Researcher: The target is a DUF1433 domain-containing protein from Staphylococcus.

Target sequence: MKHDEKQKESIIIYMKYNVKDYKEIKFEEHKENSLDGFVITGFINNDKTNTFSAHMWSEDDYQFEYLSTYSGYIAKNMPENPKSVSEIKKEQSNKEDKKKDD

Starting minibinder: MTISLEAKTKEEFIKGFKELKKAIKEVDAVKFDKENGKLEIESNGKKIIFSFKGVTDKELIENLLIYLLQKVKKGNKEARKELEEAIKELKEQ

Structure prediction before any mutation:
Amino acid sequence: MKHDEKQKESIIIYMKYNVKDYKEIKFEEHKENSLDGFVITGFINNDKTNTFSAHMWSEDDYQFEYLSTYSGYIAKNMPENPKSVSEIKKEQSNKEDKKKDD
Amino acid sequence: MTISLEAKTKEEFIKGFKELKKAIKEVDAVKFDKENGKLEIESNGKKIIFSFKGVTDKELIENLLIYLLQKVKKGNKEARKELEEAIKELKEQ
């Protein structure tokens, strides 16, 4: 769907920042969530066992922020307290500002 | 304070989910009783009991558990593990 591309970009940002061994991603399905919102599924690093399910809930205005459902491989490479997409974007903006402050 | 929600149908389950969302902020603890179709949730000093015996749609139940997993307070490994095991148990049927 047209709105999926924005959320796919956010999922990529999340994976690159948080998942230590992240190399690439493939998206498989867009599914309606039987309770609320929708789900984008896929896998990383060209291995179909390295799966994820990204949920976009109405209370978040259908914006992807962080991943709750993923394979054990991704879990092993995920920090204990991963950062949300909003936190990542804020941190990257702060880095750019600080490097000029000498 | 204890809040009790009951659902016997898919439509009532979805309505109960909407009420549950209003009642919680972060999940402090959870207990899933698959056999009796019951979920007990602790959130910010509240206890919510959601009974849905008779609702056979596993996808609805799984999506509720995933929603709660998203609401687990950072660093609460016990609540996270309980929800992950509940999701796994649900799929083994």

All structures and binding outcomes here are computed predictions, with nothing measured experimentally.

What does K74R, in a binder loop, do in the first round?

Modeller: Predicted binding barely changes, so the starting design remains the current lead. Arginine keeps lysine's salt bridge to target E87 and also reaches target Y66 and the P82 backbone, without evident benefit.

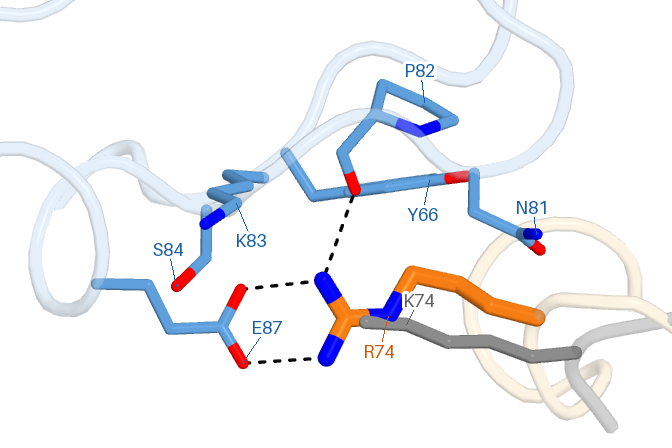
K74R beside target Y66, P82 and E87, with the old side chain gray, the new one orange and target residues blue. These views use one predicted model apiece and draw its polar contacts as dashes; the discussion ignores those that don't recur across predictions.

Researcher: What about F13Y in helix 1, with N63I and Q70T in helix 2?

Modeller: Together they are predicted to weaken binding and are dropped. Y13 still rests on target L35, but I63 loses the hydrogen bonds to target N33 and S34, and T70 those to target W57 and D60. Either loss could contribute.

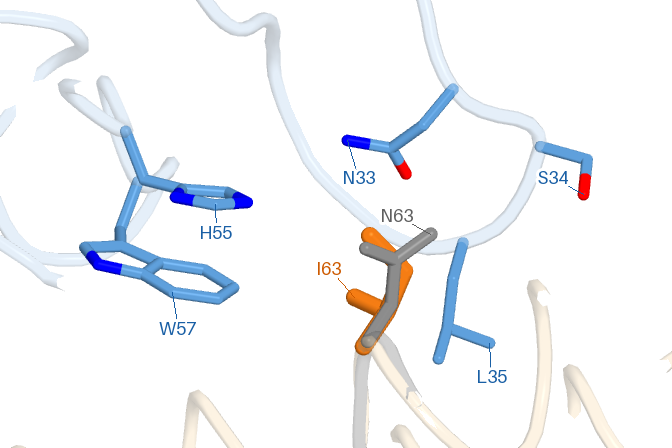
N63I with target N33, S34, L35 and W57.

Researcher: And Q70H alone?

Modeller: This is expected to be a stronger binder and becomes the current lead. Histidine keeps the hydrogen bond to target D60, bonds to target Y66 and packs against both Y66 and W57. A polar ring seems to suit this aromatic and acidic patch.

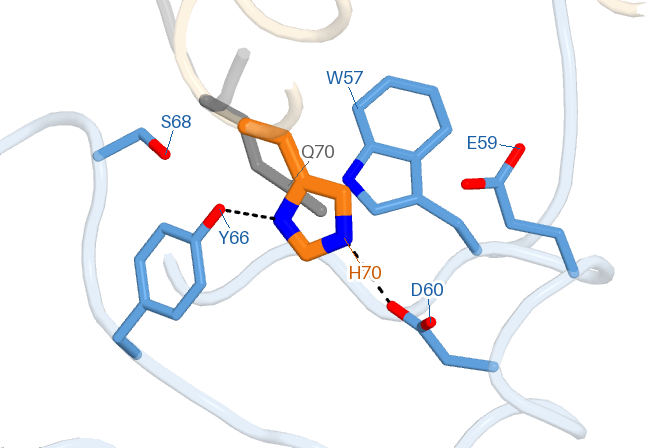
Q70H with target W57, D60 and Y66.

Researcher: How do F17L, L64V and K71E fare together?

Modeller: They give a large predicted loss and are discarded. L17 no longer reaches target D36, while position 64 only grazes target L35 either way. E71 replaces a salt bridge to target E59 with a like charge, a plausible but unisolated cause.

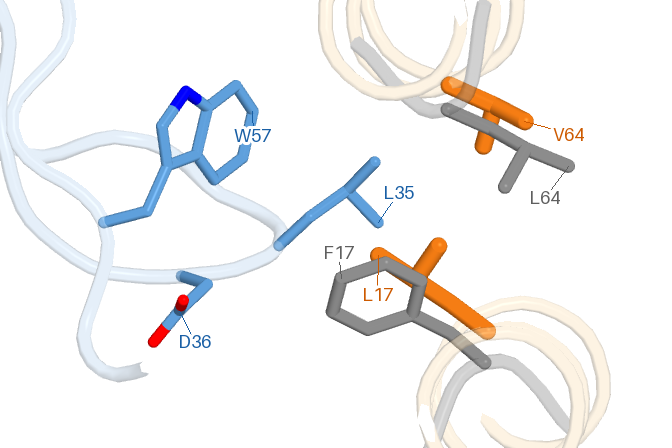
F17L and L64V with target L35, D36 and W57.

Researcher: What happens with L69A in helix 2?

Modeller: It is predicted to boost binding greatly, and joins the current lead. Leucine packed against target S68, which alanine hardly touches. Binder H70 now packs and hydrogen-bonds there, and binder I66 reaches target W57. Removing bulk may let these neighbours settle in.

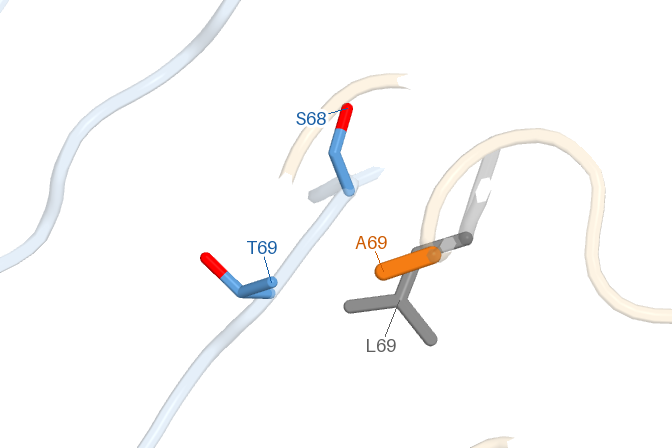
L69A with target S68 and T69.

Researcher: And I14Y in helix 1?

Modeller: Expected affinity is about level, so I14 stays. Tyrosine turns a glancing contact into packing on target L35 and a hydrogen bond to the target S34 backbone. However, binder K21 loses its bonds to target D36 and S58, perhaps cancelling the benefit.

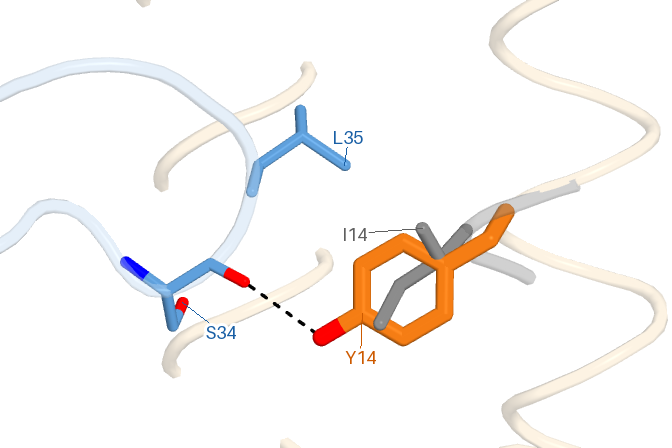
I14Y with target S34 and L35.

Researcher: What does L60W do in helix 2?

Modeller: It is expected to reduce affinity and is set aside. Leucine lies against target S34 and L35, whereas tryptophan only brushes them. The large ring probably fits this loop poorly.

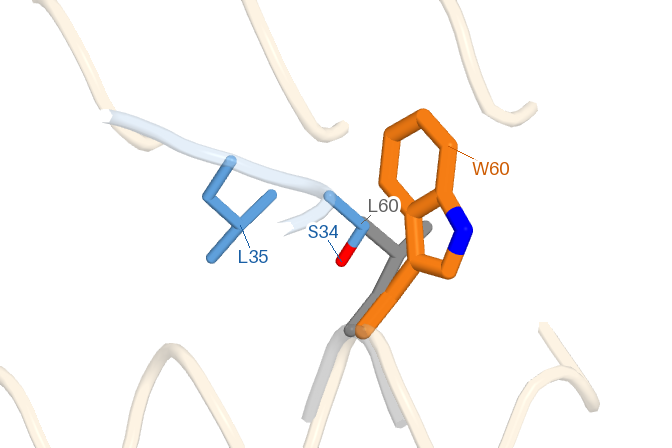
L60W with target S34 and L35.

Researcher: And L60K?

Modeller: Predicted binding holds about steady, and the current lead stands. Lysine gives up target S34 but still packs on L35, presumably through its flexible carbon chain.

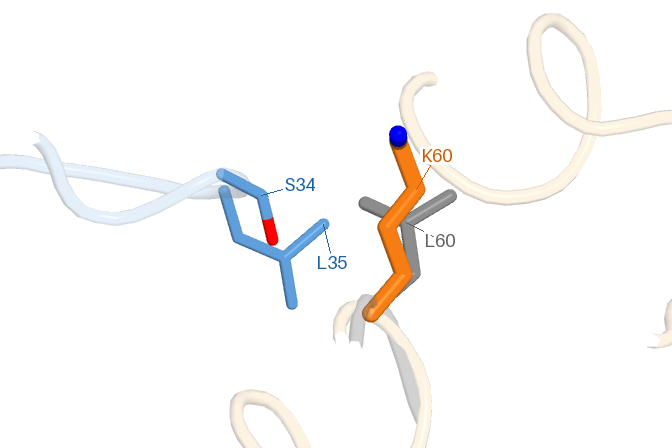
L60K with target S34 and L35.

Researcher: How about F13L in helix 1?

Modeller: No real change in binding is predicted, and F13 is retained. Leucine largely loses phenylalanine's contact with target L35, but binder L64 now packs there and may compensate.

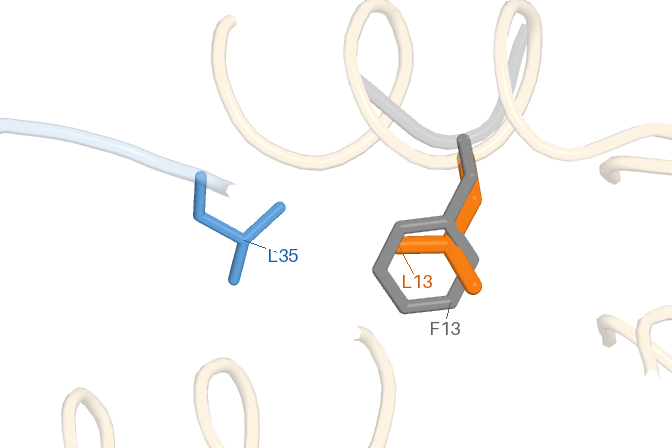
F13L with target L35.

Researcher: What comes of N63A?

Modeller: The result is a predicted loss, so N63 stays. Alanine still touches target L35 but cannot make asparagine's hydrogen bonds to target N33 and S34. The earlier isoleucine lacked them too, which suggests the amide matters.

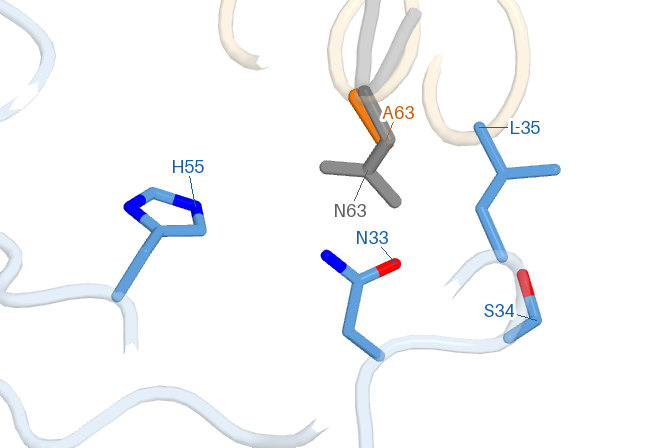
N63A with target N33, S34 and L35.

Researcher: What if H70Q restores the original residue?

Modeller: That is expected to be a much weaker binder, so histidine remains. Glutamine keeps hydrogen bonds to target W57 and the Y66 backbone, but loses those to target D60 and S68, along with packing on Y66. Binder I66 and K71 also lose packing, so the ring may help position its neighbours.

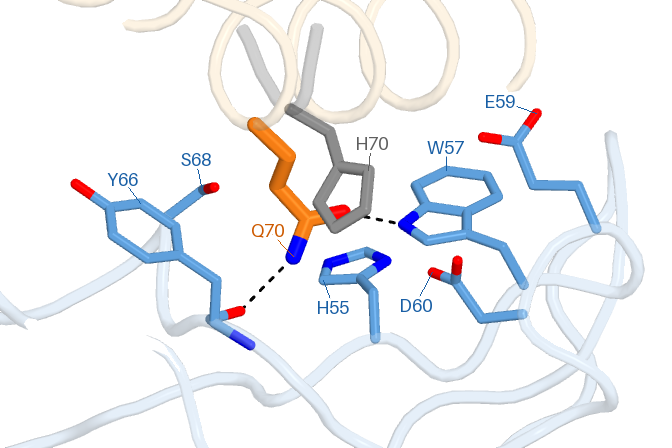
H70Q with target W57, D60, Y66 and S68.

Researcher: What about I14M and L60N, with E84F in helix 3?

Modeller: The combination is predicted to strengthen binding and becomes the current lead. M14 packs on target L35, which isoleucine only skimmed. N60 keeps leucine's contact with L35 and hydrogen-bonds to target S34. F84 covers target T69 and Y70, where glutamate scarcely reached. The credit cannot be divided among them.

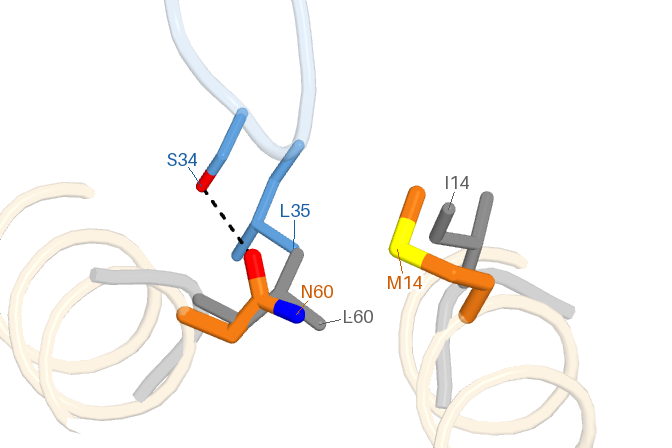
L60N and I14M with target S34 and L35.

Researcher: How does Y67E in helix 2 fare?

Modeller: It is predicted to diminish binding sharply and is dropped. Tyrosine packs on target W57 and E59 and hydrogen-bonds to the latter. Glutamate still touches W57 but puts a negative charge beside target E59, so repulsion probably compounds the loss of the ring.

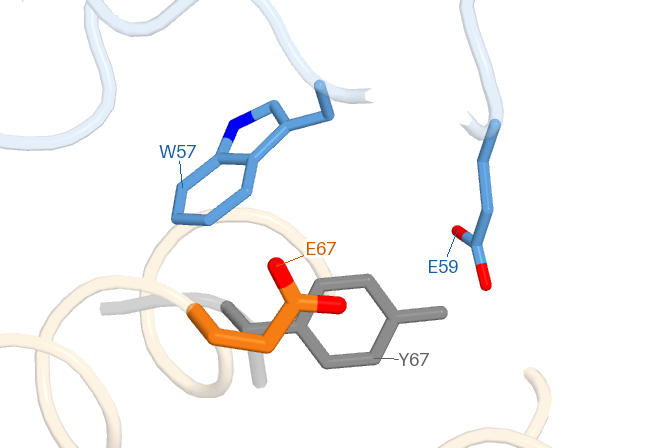
Y67E with target W57 and E59.

Researcher: And I66R, on the same helix?

Modeller: A large loss is predicted, and I66 is kept. Isoleucine sits against target H55, W57 and T69. Arginine gains a hydrogen bond to T69 but leaves W57, and binder H70 loses its packing on target S68. This spot appears to prefer a nonpolar side chain.

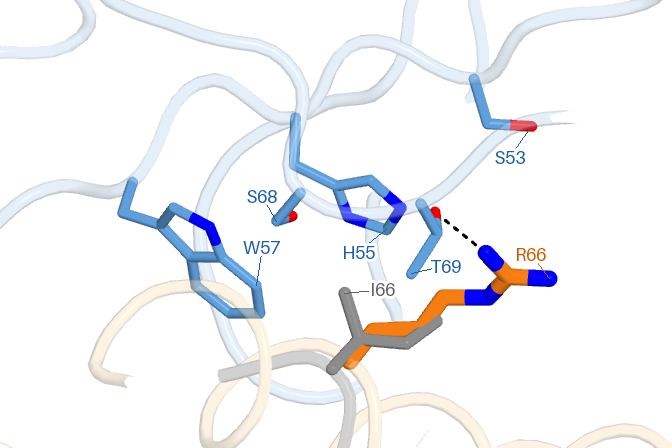
I66R with target H55, W57, S68 and T69.

Researcher: What about A69R and K71Q, with R80E in helix 3?

Modeller: They are expected to reduce affinity greatly, and none is kept. R69 bonds to the target S68 backbone, while binder I66, H70 and F84 lose packing nearby, possibly through crowding. Q71 trades its salt bridge to target E59 for a hydrogen bond. The binder's new E80 loses arginine's bond to the backbone of target E80. No single cause is isolated.

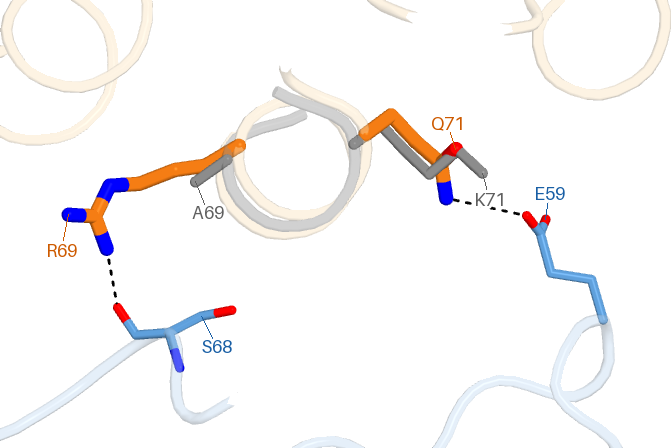
A69R and K71Q with target E59 and S68.

Researcher: And M14I, A23Q and I66E together?

Modeller: A far weaker binder is expected, so the current lead stands. I14 falls back to grazing target L35, and position 23 has no lasting target contact either way. Like arginine, E66 bonds to target T69 but abandons W57. That hints that either charge is unwelcome here, though the other edits may contribute.

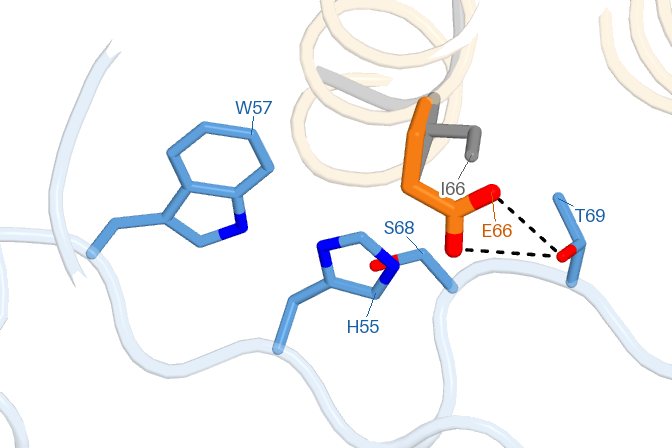
I66E with target H55, W57 and T69.

Researcher: What does K71H do alone?

Modeller: Predicted affinity is essentially unchanged, and K71 stays. Histidine replaces the salt bridge and packing at target E59 with a hydrogen bond, so a positive charge seems dispensable.

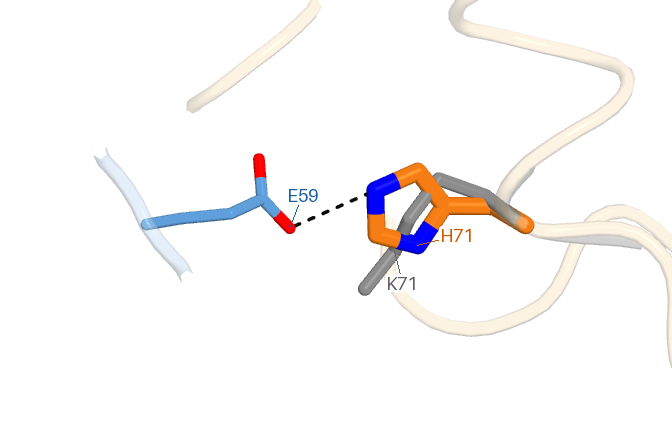
K71H with target E59.

Researcher: And K47D in strand 4, with N60I and F84D?

Modeller: These are predicted to weaken binding and are not adopted. Position 47 makes no stable target contact before or after. I60 touches target S34 but loses the hydrogen bond and the packing on L35, while D84 loses target T69 and Y70. Binder K21 also loses its salt bridge to target D36. Any of these losses could matter.

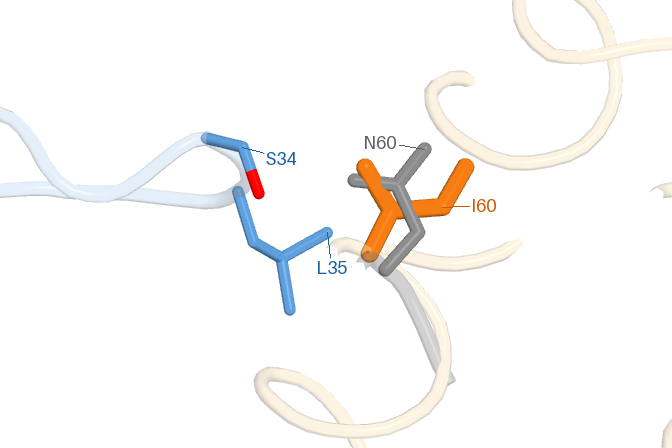
N60I with target S34 and L35.

Researcher: Which design is best overall?

Modeller: The one carrying I14M, L60N, L69A, Q70H and E84F. It is expected to be a far stronger binder than the start, and its interface is predicted with confidence.

Final design: MTISLEAKTKEEFMKGFKELKKAIKEVDAVKFDKENGKLEIESNGKKIIFSFKGVTDKENIENLLIYLAHKVKKGNKEARKELFEAIKELKEQ

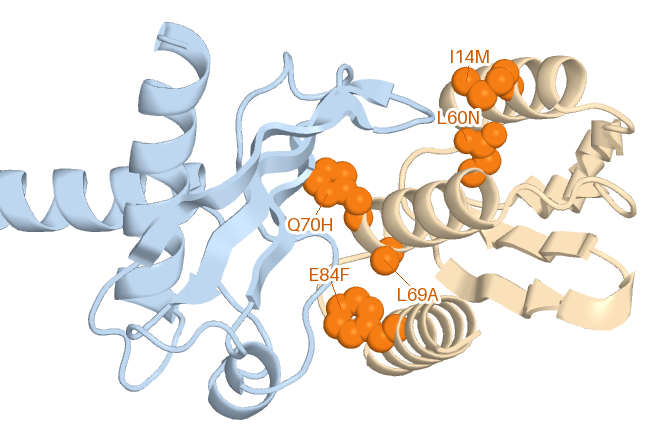
The whole final complex, with the target pale blue, the binder pale orange and side chains that differ from the start as orange spheres.

Researcher: What does this target want from a binder?

Modeller: The predictions favor an interface carried by helix 2. That means nonpolar I66 against target H55, W57 and T69, aromatic Y67 against target W57 and E59, and a small alanine at binder position 69. Binder H70 supplies a hydrogen-bonding ring among target W57, D60, Y66 and S68.

At target N33, S34 and L35, they favor the amide of binder N63, with binder F13, M14 and F17 surrounding L35. Binder M14, N60 and F84, the last covering target T69 and Y70, are supported only as a group. Binder K21, K71, K74 and K77 pair with target D36, E59, E87 and E80 respectively, though histidine serves at 71 and arginine at 74.

On the binder, the predictions argue against acids facing target E59, charge at 66, bulk at 69, tryptophan at 60, and giving up N63 or H70. An added hydrogen bond is not enough when the surrounding packing suffers.